# Mutating a minibinder against a DsbD N-terminal domain protein

The target was a thiol:disulfide interchange protein DsbD N-terminal domain-containing protein from Deinococcus, and the sequence used may be just one domain of it.

Target sequence: MRPLPLLLAPLLLSAGVAGATPLTVEVRFDLHGVLVNRAAPSALTLHGPGRAPLPVRLSGPASVTHPESFGLLLPVRVTLPAAPAGELRLRGPLFVCGLRERVCRRVDLNLPVPVTAGAARVTVTDADLAPRRSLWPGR

The starting design was a 79-residue minibinder: MKRRIIRFRFFGKPPITLTKDNIKIRRLPFGQWLLTLRNPDTGEEEFFIVPESEAPKLTFDSVVEILKKFGEAEVEDEE

The site on the target comprised strand residues Phe95 and Cys104 to Arg106, together with loops around Asn37 to Pro41, Pro67 and Glu68, Arg102 and Val103, and Arg133 to Arg139.

Nothing was measured: all structures and outcomes came from computational prediction. Each mutant was made from the best design so far, called the baseline, and compared with it.

## 1. E54D

The prediction placed E54D below the baseline. In a binder loop, Glu54 had rested against target Arg102 and formed a salt bridge with it. Aspartate keeps the charge but is one methylene shorter, so it may have reached the arginine less easily. The mutant could not be placed reliably on the target, leaving that idea unchecked, and Glu54 stayed.

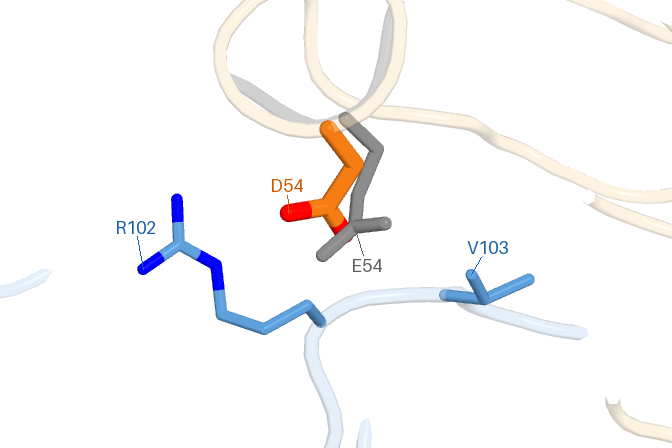
E54D is shown with the old side chain in gray, the new one in orange, and target Arg102 and Val103 in blue. Throughout, dashed lines are the polar contacts of just the one model drawn; a bond that most other predictions lack is treated as absent in the text.

## 2. L37K

With L37K, the binder was predicted to bind far worse. Leu37, on binder strand 4, had lain against target Trp136, whereas the mutant had no dependable binding geometry. A charged amine was probably a poor substitute for a hydrocarbon surface beside the indole ring. The mutation was dropped.

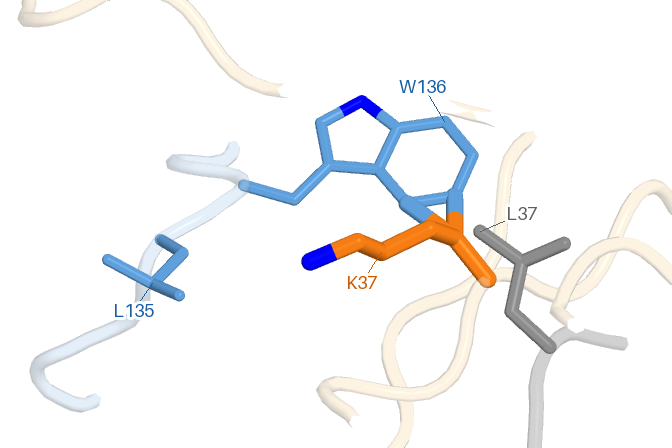
L37K is shown with target Leu135 and Trp136.

## 3. K13R

The K13R mutation decreased the computed affinity. The binder's loop residue Lys13 had contacted target Pro137, but the mutant's position on the target was uncertain. Both side chains are positive, which suggested that arginine's broader shape mattered more than charge. The starting design remained the baseline.

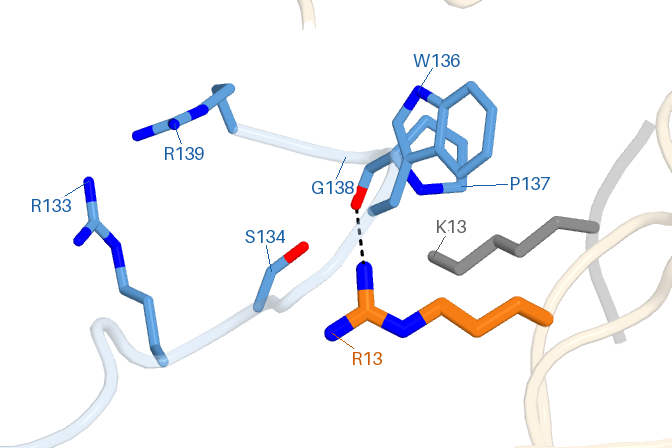
K13R is shown with the target loop from Arg133 to Arg139, including Trp136 and Pro137.

## 4. N39D

Relative to the baseline, predicted binding improved with N39D. Both the old and new side chains, on binder strand 4, touched target Trp136, while binder Pro51 lost its contact with target Val103. These contacts did not explain the gain, though a negative charge may have suited the arginine-rich site. N39D was carried forward.

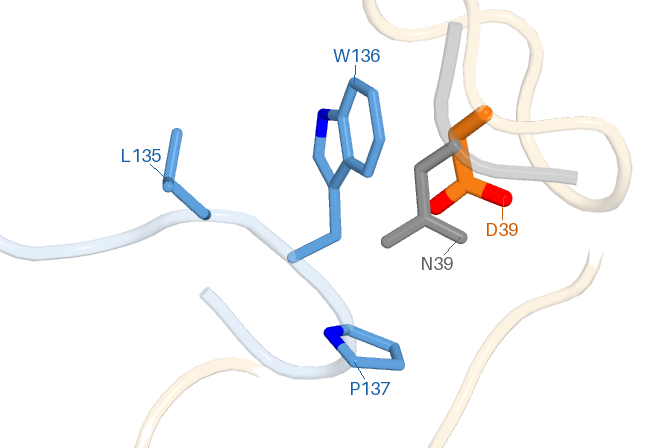
N39D is shown with target Leu135, Trp136 and Pro137.

## 5. K13Y

The modeled complex suggested that K13Y greatly loosened binding. In this baseline, binder Lys13 only brushed target Ser134, Trp136, Pro137 and Arg139, and tyrosine gave no trustworthy arrangement to compare. As with arginine, a bulkier end group may have fitted this loop poorly. Lys13 was retained.

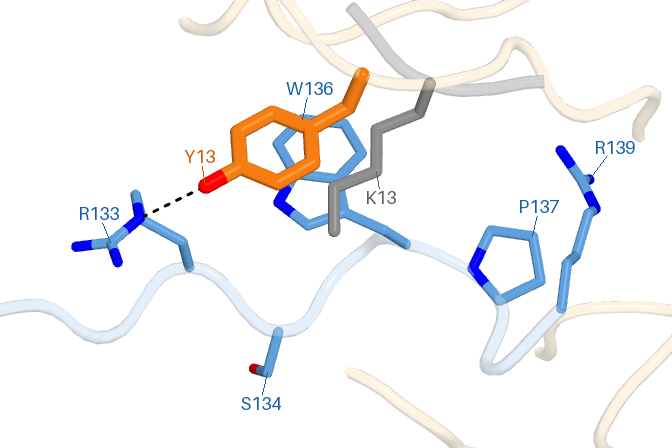
K13Y is shown with target Arg133, Ser134, Trp136, Pro137 and Arg139.

## 6. F8Y

F8Y ranked far below the baseline in the prediction and was discarded. Phe8, on binder strand 1, had no persistent target contact, and the mutant complex was too uncertain to interpret. Contacts therefore offered no explanation, although the added hydroxyl might have disturbed the binder's own packing.

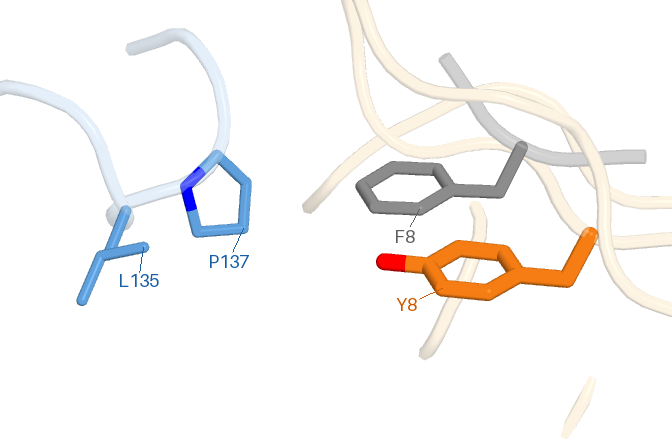
F8Y is shown with target Leu135 and Pro137.

## 7. L37Q

L37Q left the binder with far worse predicted binding and was rejected. Binder Leu37 had met target Trp136, but no reliable placement emerged with glutamine. Because neutral glutamine fared poorly just as lysine had, the likelier common cause was the loss of a nonpolar side chain beside the tryptophan.

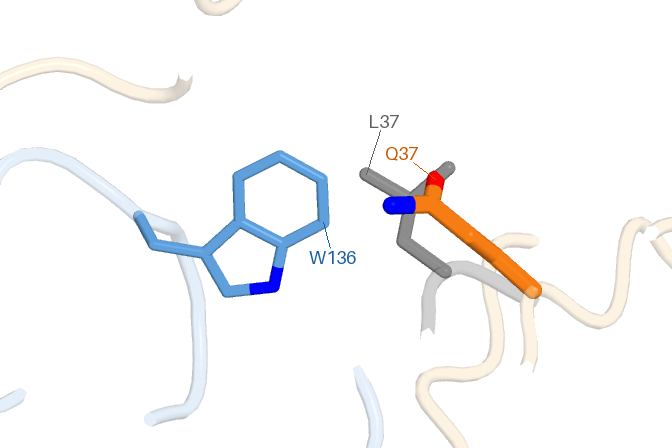
L37Q is shown with target Trp136.

## 8. K13R

Made this time on the N39D baseline, K13R again lowered the predicted affinity. Where binder Lys13 had only grazed the target, Arg13 leaned on target Pro137 and hydrogen-bonded to its backbone. However, binder Ile16 lost contact with that proline, and binder Glu46 lost its salt bridge to target Arg105. Those losses plausibly outweighed the local gain, and the baseline stood.

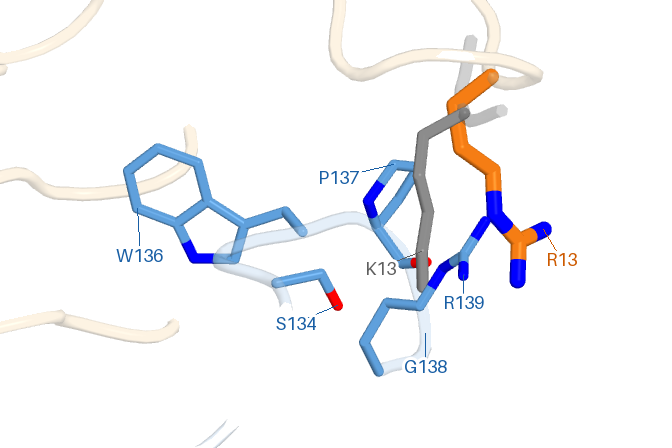
K13R is shown with target Ser134 and Trp136 to Arg139.

## 9. I49V

Computed binding improved with I49V. Ile49, on binder strand 5, had contacted target Ala40, Phe95 and Cys104, with a main-chain hydrogen bond to the cysteine. The smaller valine kept all of this except the packing against Cys104.

Elsewhere, binder Leu28 reached target Pro41, and binder Pro51 and Glu54 reached target Val103, while binder Pro29 and Phe30 lost target Ala39 and Glu68, respectively. Valine retains the beta branching that favors strands, and its size may have let the surfaces settle differently. I49V joined N39D in the baseline.

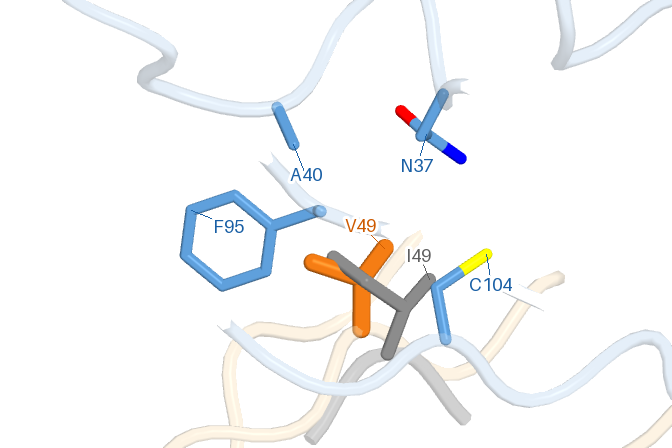
I49V is shown with target Asn37, Ala40, Phe95 and Cys104.

## 10. F47Q

The model indicated that F47Q tightened binding. Like the phenylalanine, Gln47 on binder strand 5 lay against target Phe95 and Arg106 and paired with the Arg106 backbone. It also made a further hydrogen bond to that arginine, which suggested that an amide suited this partly polar surface.

Binder Pro29 and Phe30 regained target Ala39 and Glu68, and binder Leu34 replaced Leu28 against target Pro41. F47Q was carried forward.

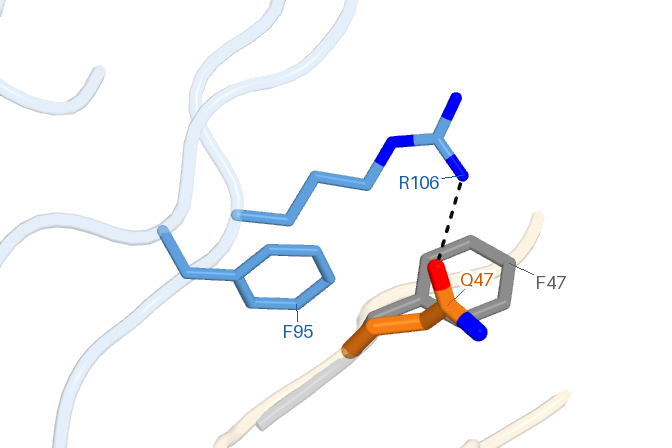
F47Q is shown with target Phe95 and Arg106.

## 11. V50N

The prediction put V50N far below the baseline. Val50, on binder strand 5, had skimmed target Val103, whereas Asn50 skimmed Arg102. Farther away, binder Leu18 and Glu44 lost contact with target Trp136, including the backbone hydrogen bond from Glu44. Asparagine is polar and less inclined to form strands, so it may have unsettled this part of the fold. Val50 stayed.

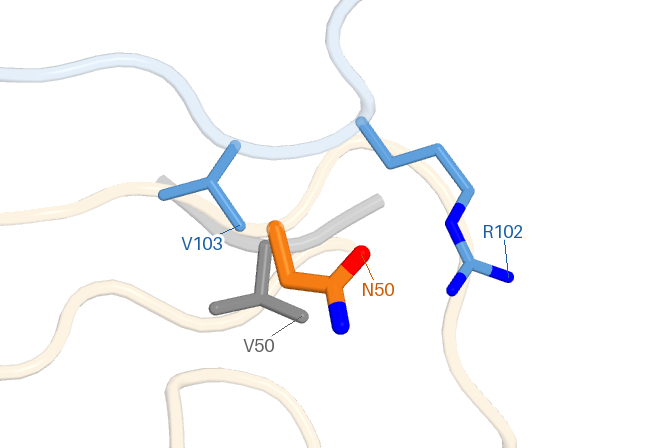
V50N is shown with target Arg102 and Val103.

## 12. L28V

With L28V, the binder was expected to bind about as well as before. Leu28, on binder strand 3, had rested on target Ala40, while the shorter valine only grazed Pro41. Binder Val49 and Val50 gained target Ala40 and Val103, but binder Pro29, Phe30 and Pro51 lost target Ala39, Glu68 and Val103, respectively. The exchanges apparently balanced, and the mutation was not adopted.

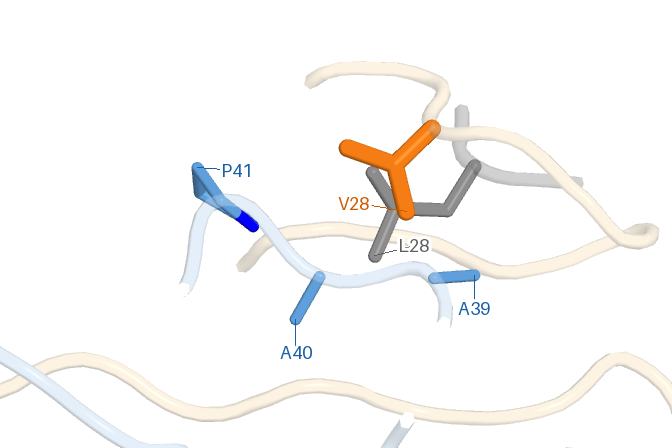
L28V is shown with target Ala39, Ala40 and Pro41.

## 13. V49W

V49W sharply decreased the modeled affinity. Binder Val49 had touched target Phe95 and paired with the Cys104 backbone. Tryptophan preserved these interactions and spread across target Asn37, Ala39, Ala40, Glu68 and Cys104, and binder Val50 gained target Val103.

Yet binder Leu18, Leu28 and Pro29 lost target Trp136, Ala40 and Ala39, respectively. Together with valine's advantage over isoleucine, this suggested limited room at position 49, where a large ring could displace other contacts. Valine was kept.

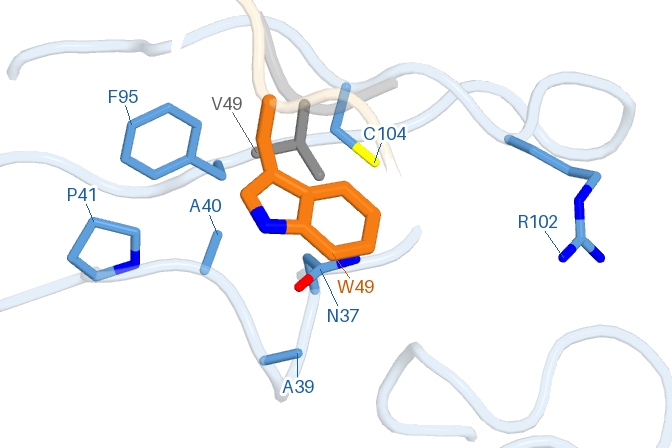
V49W is shown with target residues including Asn37, Ala39, Ala40, Phe95 and Cys104.

## 14. F30I

Predicted binding was essentially unchanged by F30I. In this binder loop, isoleucine kept phenylalanine's contacts with target Arg38 and Ala39 but lost Glu68. Binder Phe8 and Phe10 also lost target Leu135, while gains included a hydrogen bond from binder Lys13 to the backbone of target Ser134. The aromatic ring seemed dispensable, but the baseline retained Phe30.

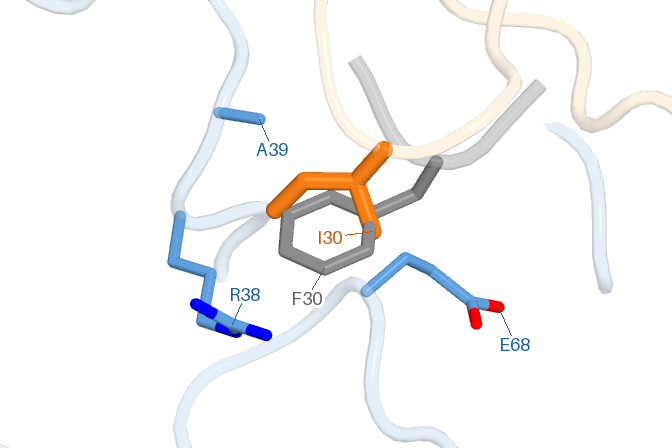
F30I is shown with target Arg38, Ala39 and Glu68.

## 15. F48D

Modeling suggested that F48D loosened binding severely. Phe48, on binder strand 5, had lain against target Val103 and Arg105, and the mutant could not be positioned with any certainty. Although aspartate can pair with arginine, it probably could not replace the ring's broad nonpolar surface, and it is also a poor strand former. The mutation was discarded.

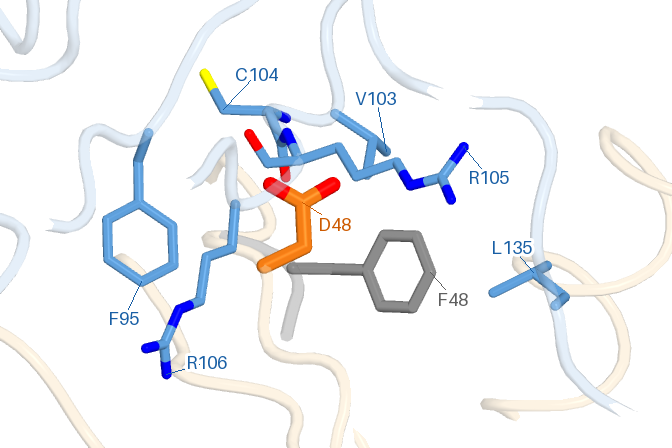
F48D, laid onto the earlier design's pose, is shown with target Phe95, Val103 to Arg106, and Leu135.

## 16. E45L

E45L came out about level with the baseline in the prediction. Either side chain, on binder strand 5, made only glancing contact with target Trp136, which may explain why swapping a charge for a hydrocarbon mattered little. Binder Leu18, Leu28 and Phe30 lost target Trp136, Ala40 and Glu68, respectively, at no evident cost. Glu45 was retained.

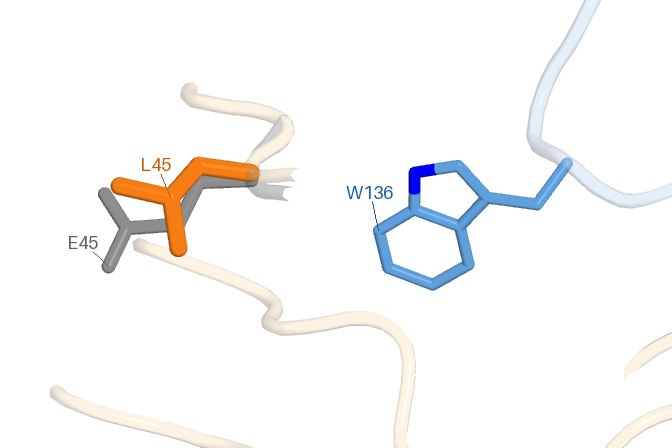
E45L is shown with target Trp136.

## 17. K69M

The K69M mutation increased the predicted affinity. Lys69, on binder helix 1, had contacted target Val103, and methionine reached Arg102 as well. Methionine is flexible but uncharged, so it may have suited the valine while relieving repulsion from the arginine.

Binder Phe30, Val49 and Val50 gained packing against target Pro67, Cys104 and Val103, respectively, while binder Leu18 and Phe48 lost target Trp136 and Val103. K69M was kept.

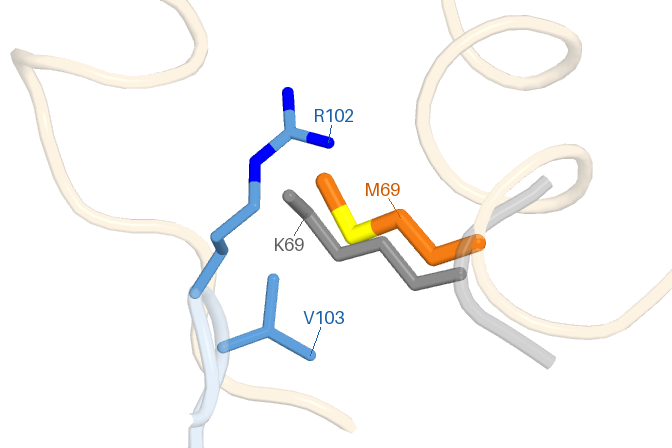
K69M is shown with target Arg102 and Val103.

## The final design and what the target favored

The best design combined N39D, F47Q, I49V and K69M. It ranked far above the start in the prediction, and its interface was modeled with confidence.

Final sequence: MKRRIIRFRFFGKPPITLTKDNIKIRRLPFGQWLLTLRDPDTGEEEQFVVPESEAPKLTFDSVVEILKMFGEAEVEDEE

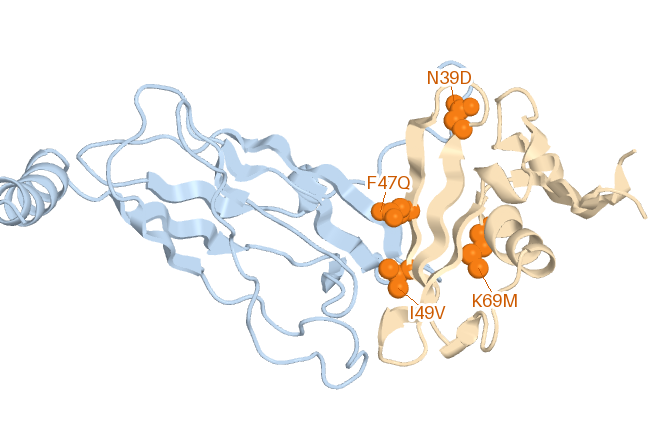
The final complex is shown with the target in pale blue, the binder in pale orange, and the side chains that differ from the start as orange spheres.

The predictions favored an interface built on binder strand 5, with the backbones of Gln47 and Val49 paired to target Arg106 and Cys104. Along that strand, they preferred a hydrogen-bonding amide at 47, an aromatic ring over aspartate at 48, and small, branched, nonpolar side chains at 49 and 50. Beside it, uncharged Met69 suited target Arg102 and Val103.

The target's Leu135, Trp136 and Pro137 formed a second contact area, met by nonpolar binder residues including Phe8, Phe10, Ile16 and Leu37. Here the predictions also preferred lysine at binder position 13 and aspartate at 39. Binder Glu44, Glu46 and Glu54 formed salt bridges with target Arg139, Arg105 and Arg102, although only position 54 was tested, where the longer acid fared better. Binder positions 28, 30 and 45 tolerated the substitutions tried.

For a new binder, the predictions argued against added polarity at 8, 37, 48 or 50, bulkier side chains at 13 or 49, and a shorter acid at 54.